# Mutating a minibinder against a bacterial DUF503 protein

The starting design is a 76-residue minibinder that lays its second helix and the following loop against a bacterial DUF503 domain-containing protein.

Target sequence: MHVGTCEIRLRLHQIDSLKAKRGICKSLVAQLRNRFNVSVSEVEHLDSKEYLGLGIGSVSSSKAVIDQSFMRILEVLSDDRRFEVEDYAQTYL

Starting design: MEEKLIELLEGLDTKQLKRVIYYLSKYMPRGKFKTKLSKEELIEFIKNFVEEALKNGKISEDDLEEIINFIKEILQ

Predicted starting complex, target first:
Amino acid sequence: MHVGTCEIRLRLHQIDSLKAKRGICKSLVAQLRNRFNVSVSEVEHLDSKEYLGLGIGSVSSSKAVIDQSFMRILEVLSDDRRFEVEDYAQTYL
Amino acid sequence: MEEKLIELLEGLDTKQLKRVIYYLSKYMPRGKFKTKLSKEELIEFIKNFVEEALKNGKISEDDLEEIINFIKEILQ
């Protein structure tokens, strides 16, 4: 059994308020949870209008399945015009 | 094999080079991930990362072949 986690820091473009950021975060978390077999939430930068810090976890019998899911998540995030992927790190427990 | 990697990377655009970095991210420690770079800087980053990872044993020659095959699939 493998348990993988990753942390992703997103730099947001021209967000006017924390309320607007939280709307983006809620929508993004729902999208990722629906498209991928992962647990996801905001875990850093909760009071920042400039950054959104996501924590993501996945469990599988295959390390390759987790790696592929995280790579696909990075691709989805990188295609979104509202933000840029600024940092990424993953760890297996 | 390193010269083959460089030739293939030079055929990729910026978006494709970022996809290579996403593939490699599973080998990267915190703070190493970087994509806010010019095309030339992205190529150099990938080249230096792979060279260092081979030297340190973090990736094998088989892993390198998989990386090269991934890049070849992008170019198709």

On helix 2, binder Lys15 and Arg19 form salt bridges with target Asp79 and Glu75. Binder Tyr22 lies against target Leu74, Glu75 and Ser78, while binder Tyr23 and helix 4's Phe70 meet target Met71. The loop reaches a target strand, where binder Phe33 rests against Val85, Asp87 and Tyr88.

All structures and binding outcomes here are predictions, untested by experiment. Each variant mutates the incumbent, the best design so far, and is compared with it. Residues belong to the binder unless marked as the target's.

## p.Ser25Gln, p.Lys26Glu, p.Arg30Val, p.Phe70Asp

Problem: What follows from adding acids to helices 2 and 4, alongside a glutamine and a loop valine?

Solution: The variant is computed to be strongly unfavorable, with no reliable pose. Glu26 would put negative charge beside target Asp67, and Val30 cannot keep arginine's salt bridge with target Glu7. Either could contribute.

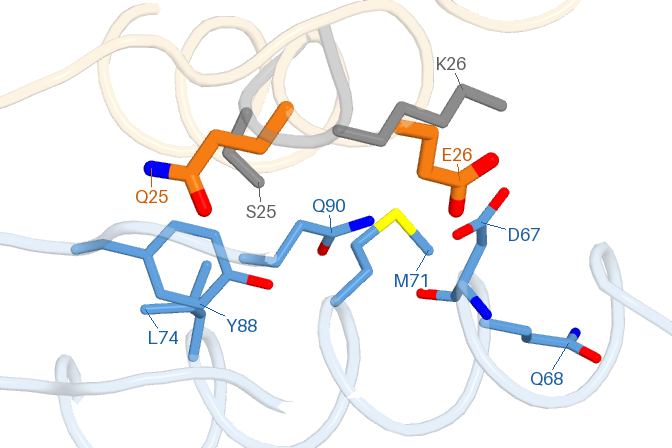
p.Ser25Gln and p.Lys26Glu overlaid on the earlier pose near target Asp67 and Tyr88, with old side chains gray, new ones orange and target residues blue. Dashes in these pictures mark polar contacts in a single prediction; a bond that most other predictions lack is treated as absent in the text.

## p.Ser25Gly

Problem: What happens when this helix 2 serine loses its side chain?

Solution: The loss is computed to be unfavorable. Ser25 rested against target Tyr88, and without it no dependable pose emerges. The starting arrangement may need that contact, or suffer from glycine's flexibility.

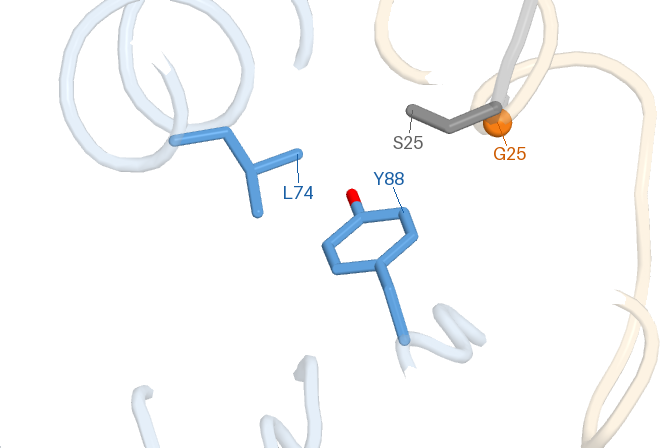
p.Ser25Gly with target Leu74 and Tyr88.

## p.Thr35Val

Problem: How does swapping a hydroxyl for a methyl in the loop fare?

Solution: It is computed to be strongly favorable and becomes the incumbent. Thr35 only grazed target Val85, whereas Val35 nestles against it and forms a backbone hydrogen bond with target Glu86. Valine's nonpolar surface and taste for extended backbones plausibly suit this strand.

The pose shifts: Tyr22 gains target Met71 and Tyr88, Ser25 now hydrogen-bonds to target Tyr88, and Arg30 leaves target Glu7.

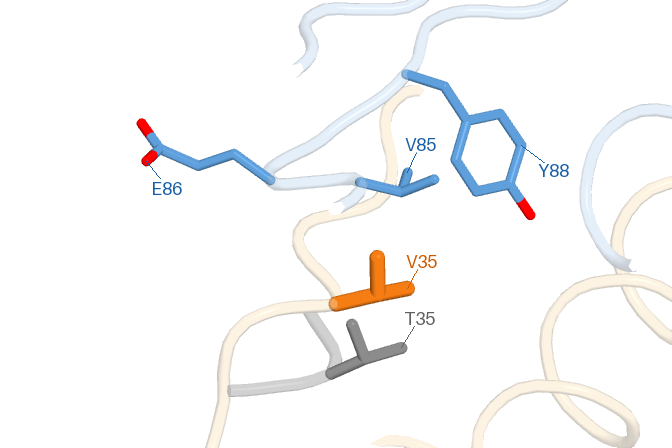
p.Thr35Val with target Val85, Glu86 and Tyr88.

## p.Lys15Ile, p.Tyr23Glu, p.Ser25Ala, p.Phe33Tyr

Problem: What if helix 2 trades polar side chains for nonpolar ones and gains an acid, while a loop ring gains a hydroxyl?

Solution: The combination is computed to be very unfavorable, leaving the pose uncertain. Ile15 cannot pair with target Asp79, Glu23 offers charge to nonpolar target Met71, and Ala25 lacks the hydroxyl for target Tyr88. The effect of Tyr33 cannot be separated from these.

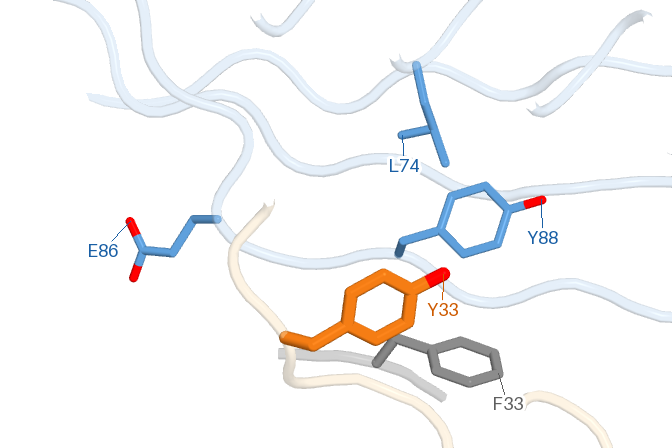
p.Phe33Tyr with target Leu74, Glu86 and Tyr88.

## p.Tyr22Gln, p.Tyr23Asp, p.Lys26His, p.Pro29Leu

Problem: How do polar replacements along helix 2 fare with a loop leucine?

Solution: They are computed to be highly unfavorable, and no convincing complex forms. The tyrosines covered target Met71, with Tyr22 also reaching target Leu74 and Tyr88. Glutamine and aspartate probably cover this nonpolar patch poorly, though the other mutations may share the blame.

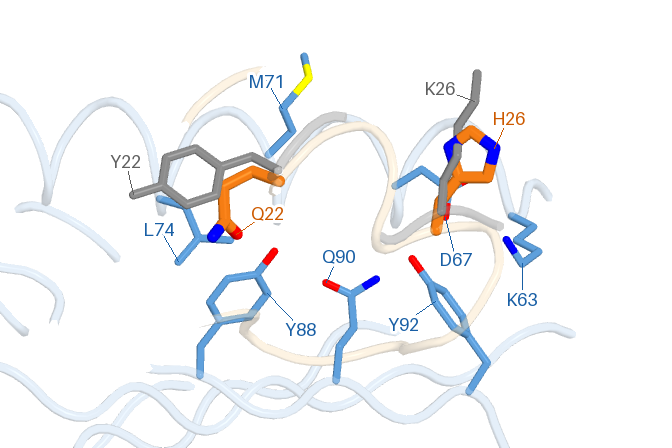
p.Tyr22Gln and p.Lys26His overlaid on the earlier pose near target Asp67, Met71, Leu74 and Tyr88.

## p.Lys26Gly, p.Pro29Ser, p.Val35Asn, p.Phe70Met

Problem: What comes of a more polar loop, with glycine in helix 2 and methionine in helix 4?

Solution: The result is computed to be strongly unfavorable, without a trustworthy pose. Asn35 puts an amide where valine met target Val85. Gly26 and Ser29 may also loosen the backbone that bonded to target Lys63 and Tyr92.

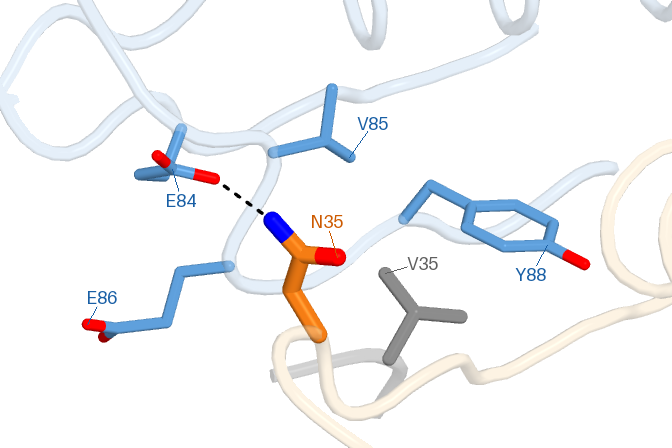
p.Val35Asn with target Val85, Glu86 and Tyr88.

## p.Tyr22Met, p.Tyr23Met, p.Arg30Gln, p.Val35Phe

Problem: What if methionines replace these helix 2 tyrosines while the loop takes glutamine and phenylalanine?

Solution: This is computed to be very unfavorable, and the binder's placement becomes unreliable. Methionine is nonpolar but lacks a flat ring and Tyr22's hydrogen bond to target Ser78. Phe35 may also be too bulky beside target Val85.

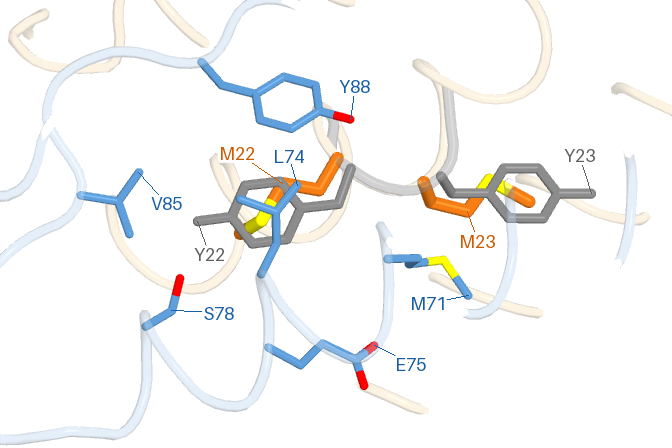
p.Tyr22Met and p.Tyr23Met with target Met71, Leu74, Ser78 and Tyr88.

## p.Tyr23Ala, p.Ser25Gly, p.Lys26Pro, p.Arg30Gly

Problem: How does the binder respond to smaller side chains where helix 2 runs into the loop?

Solution: The set is computed to be unfavorable. Pro26 keeps contact with target Asp67, and Gly30 takes over Gly31's backbone bond to target Gln90. However, Ala23 hardly reaches target Met71, Tyr22 loses it, and position 25 stops bonding to target Tyr88. Uncovering the methionine may be costly.

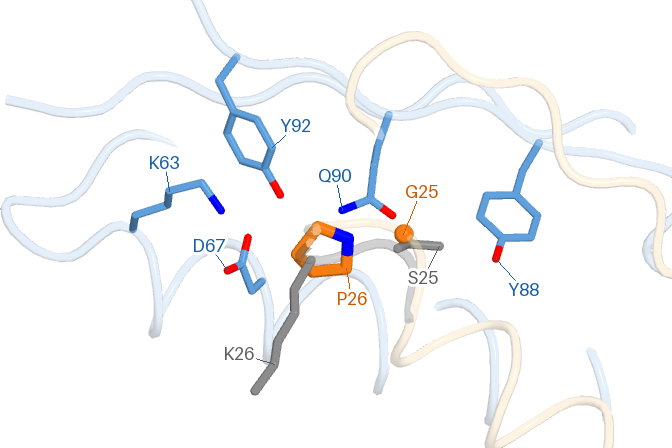
p.Lys26Pro and p.Ser25Gly with target Lys63, Asp67, Tyr88 and Gln90.

## p.Lys26Pro, p.Arg30Gly, p.Gly31Lys, p.Lys36Ala

Problem: What if the same proline and glycine come with a relocated loop lysine?

Solution: This variant is computed to be favorable and takes over as incumbent. Pro26 again meets target Asp67, and the backbone bond to target Gln90 passes from position 31 to Gly30, this time with Tyr23 and Ser25 retained. Ala36 gives up lysine's salt bridge with target Glu84 but still touches it, and removes a positive charge near target Arg11. Relieving that repulsion may help, though no mutation is isolated.

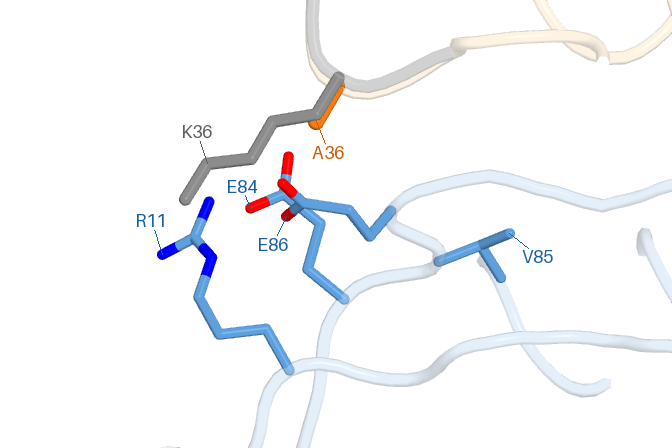
p.Lys36Ala with target Arg11, Glu84 and Glu86.

## p.Lys18Glu, p.Arg19Ile, p.Val35Thr, p.Phe70Asp

Problem: What follows from making the helices more negative and restoring the loop threonine?

Solution: The change is computed to be strongly unfavorable, with no credible pose. Lys18 and Arg19 paired with target Glu84 and Glu75. Removing them and adding acids probably repels this acidic surface, and the return to threonine may add to the cost.

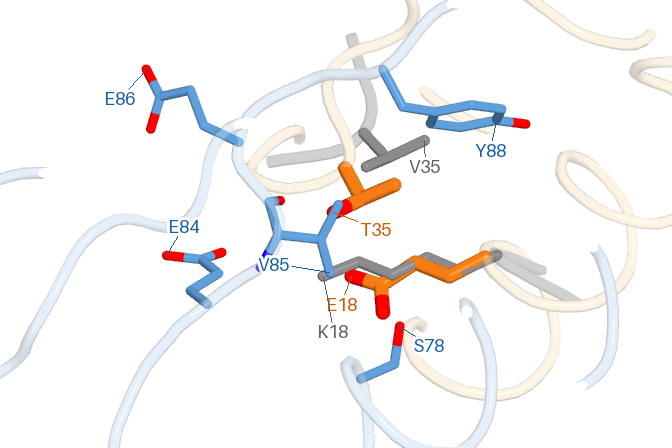
p.Val35Thr and p.Lys18Glu overlaid on the earlier pose near target Glu84, Val85 and Glu86.

## p.Arg19Lys, p.Ile21Thr, p.Lys31Arg, p.Val35Thr

Problem: How do charge-preserving swaps fare alongside threonines in helix 2 and the loop?

Solution: Together they are computed to be unfavorable. Lys19 keeps the salt bridge with target Glu75, and Thr21 gains a backbone-mediated bond to target Tyr88. Thr35 hydrogen-bonds to the backbone of target Val85 instead of packing against it. The new bonds may not repay the lost nonpolar contact, consistent with valine's earlier advantage.

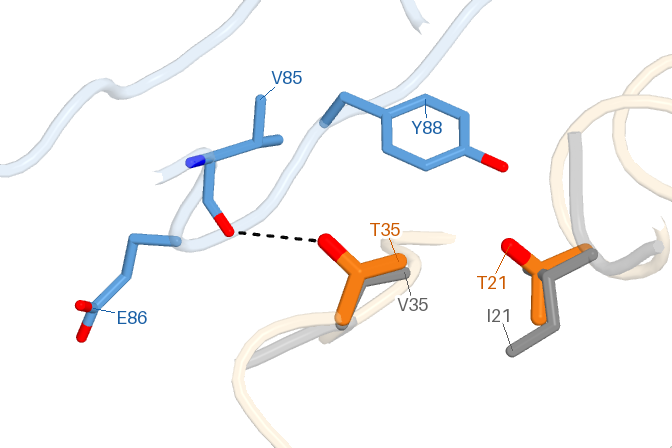
p.Val35Thr and p.Ile21Thr with target Val85, Glu86 and Tyr88.

## p.Thr14Arg, p.Ser25Gly, p.Met28Ala, p.Phe70Arg

Problem: What do arginines in helices 2 and 4 do when positions 25 and 28 shrink?

Solution: They yield a new incumbent, as the combination is computed to be favorable. Thr14 had no lasting contact, but Arg14 pairs with target Glu84. Where Phe70 only brushed target Met71, Arg70 lies against it and bridges to target Glu75, a plausible fit for a long chain with a charged tip.

Gly25 bonds to target Tyr88 through the backbone, and Val35 now touches that ring too. Glycine at 25 was unfavorable alone in the starting design, so its effect may depend on context or be outweighed here.

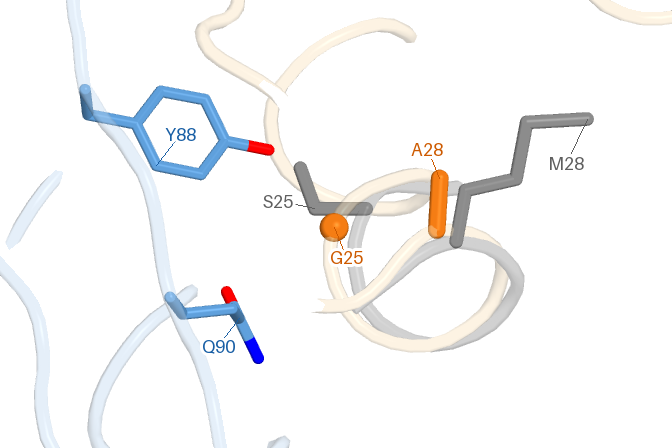
p.Ser25Gly and p.Met28Ala with target Tyr88 and Gln90.

## p.Ser38Pro

Problem: What does a proline farther along the loop do?

Solution: It is computed to be unfavorable. Neither residue steadily touches the target, yet Gly25 and Val35 lose their contacts with target Tyr88. The effect seems indirect, perhaps through altered loop geometry.

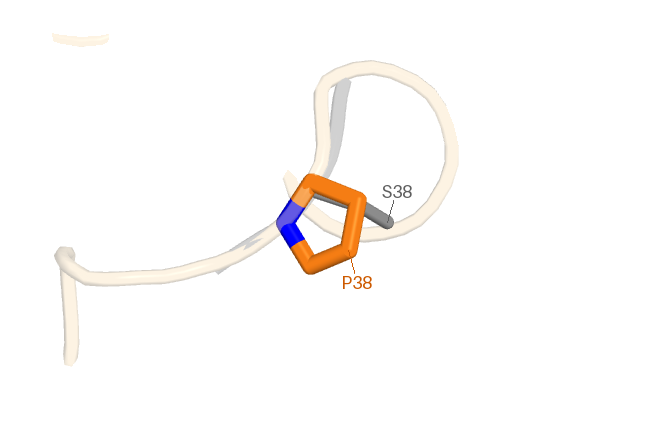
p.Ser38Pro, with no target residue near enough to draw.

## p.Arg14Gln, p.Tyr22Glu, p.Lys32Asn, p.Phe33Leu

Problem: What if helix 2 and the loop each give up a positive charge and a ring?

Solution: The variant is computed to be highly unfavorable and has no dependable pose. Glu22 would place an acid by target Leu74 and Glu75, likely a poor match for either. Gln14 forfeits the salt bridge with target Glu84, and Leu33 removes a ring from beside target Tyr88.

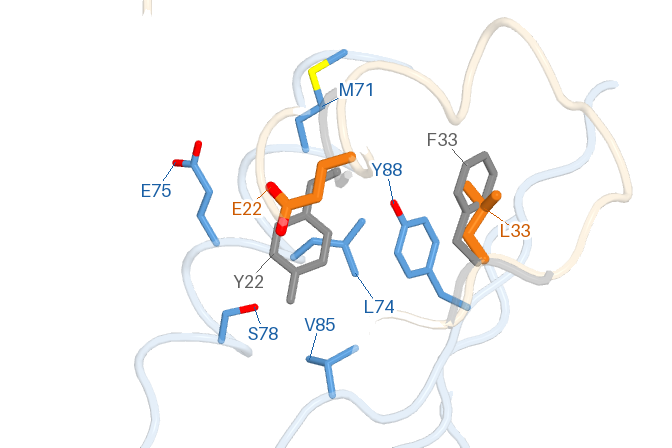
p.Tyr22Glu and p.Phe33Leu with target Leu74, Glu75, Ser78 and Tyr88.

## p.Arg70Tyr

Problem: How does tyrosine compare with arginine on helix 4?

Solution: Tyrosine is computed to be unfavorable. It hydrogen-bonds to target Glu75 but loses the salt bridge and the packing against target Met71. Gly25 and Val35 also let go of target Tyr88. Arginine's charge and flexible reach appear to suit this spot better.

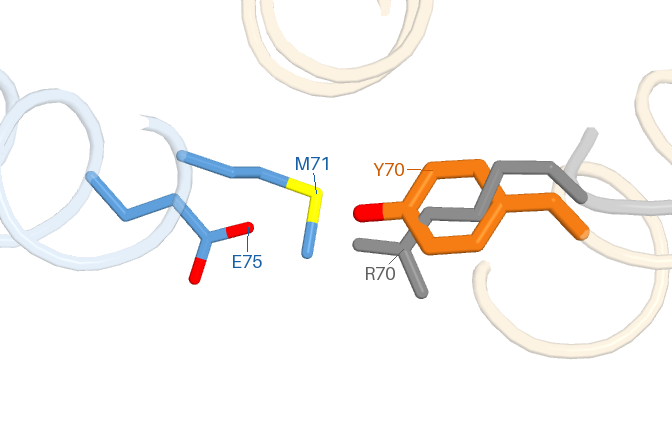
p.Arg70Tyr with target Met71 and Glu75.

## p.Tyr22Phe, p.Leu24Val, p.Lys32Phe, p.Ala36Tyr

Problem: What comes of trimming helix 2 side chains while adding rings to the loop?

Solution: The outcome is computed to be strongly unfavorable. Phe22 keeps tyrosine's packing but cannot hydrogen-bond to target Ser78. Phe32 and Tyr36 add contacts with target Ala89 and Arg11, yet Gly25 and Val35 lose target Tyr88, and Arg70 loses target Met71. Extra contact at the edges may be unseating the center.

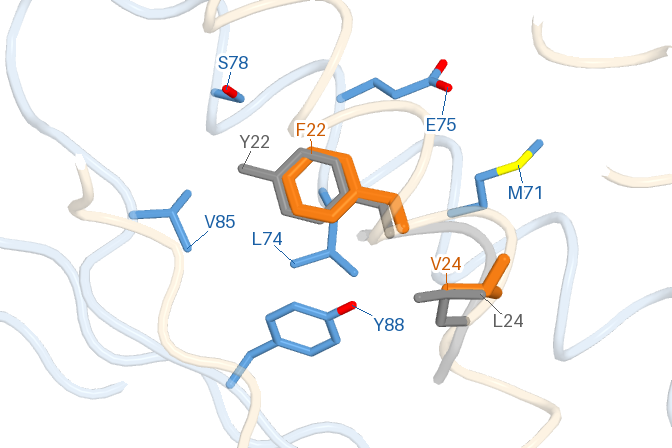
p.Tyr22Phe and p.Leu24Val with target Leu74, Ser78 and Tyr88.

## p.Lys15Arg, p.Lys18Arg, p.Gly30Leu, p.Phe33Ile

Problem: How do arginines on helix 2 fare with branched side chains in the loop?

Solution: The set is computed to be very unfavorable. The arginines keep their salt bridges, and Ile33 keeps its contacts with target Tyr88. Leu30 touches target Thr91 but loses the backbone bond to target Gln90, perhaps because that geometry prefers glycine. Gly25's bond and Arg70's packing also disappear, though the contacts only partly explain so large a drop.

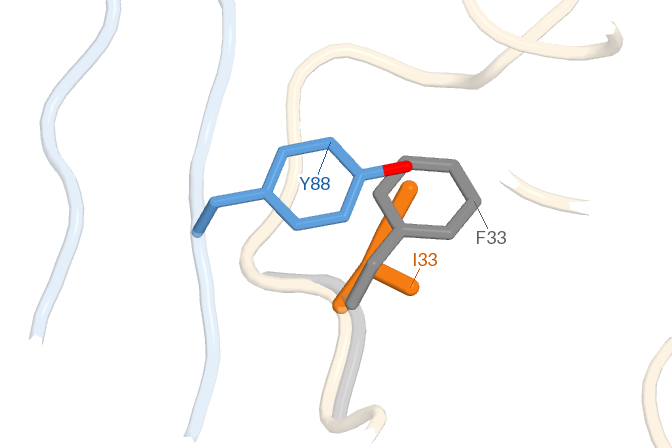
p.Phe33Ile with target Tyr88.

## p.Arg14Gly, p.Lys18Arg, p.Ile21Leu, p.Ala36Leu

Problem: What if helix 2 takes glycine and conservative swaps while the loop gains a leucine?

Solution: This is computed to be unfavorable. Neither Gly14 nor Arg18 pairs with target Glu84, and Gly25 loses its bond to target Tyr88. Leu36 adds contact with target Arg11, which apparently does not compensate.

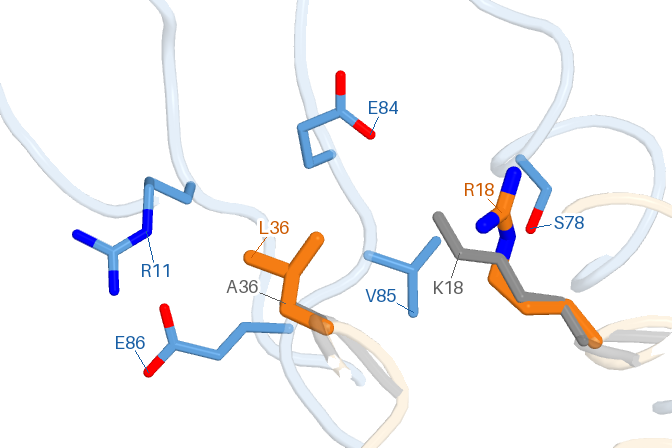
p.Ala36Leu and p.Lys18Arg with target Arg11, Ser78, Glu84 and Glu86.

## What this target wants from a binder

The best design carries p.Thr14Arg, p.Ser25Gly, p.Lys26Pro, p.Met28Ala, p.Arg30Gly, p.Gly31Lys, p.Thr35Val, p.Lys36Ala and p.Phe70Arg. It is computed to be far more favorable than the start, with a confidently predicted interface.

Final design: MEEKLIELLEGLDRKQLKRVIYYLGPYAPGKKFKVALSKEELIEFIKNFVEEALKNGKISEDDLEEIINRIKEILQ

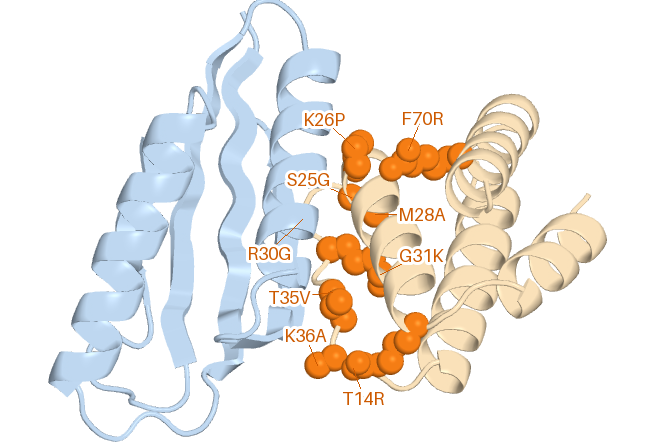
The final complex, with the target pale blue, the binder pale orange and side chains that differ from the start as orange spheres.

The predictions favor positive side chains facing the target's acids: Arg14 and Lys18 for target Glu84, Lys15 for target Asp79, and Arg19 and Arg70 for target Glu75. At the center, they favor Tyr22 against target Leu74 and Tyr88, its hydroxyl bonded to target Ser78, and Tyr23 over target Met71.

They also favor a loop that pairs backbone to backbone with the target strand, from Gly30 at target Gln90, through Phe33 at target Tyr88, to Val35 and Ala36 at target Glu86. Position 35 does best with a compact nonpolar side chain against target Val85.

The predictions argue against acids on the binding face, loss of the central tyrosines, bulky additions at 30 or 36, and proline at 38. The preferences at 35 and 70 and the warning at 38 have support from single mutations, while the rest are inferred from contacts and combined changes.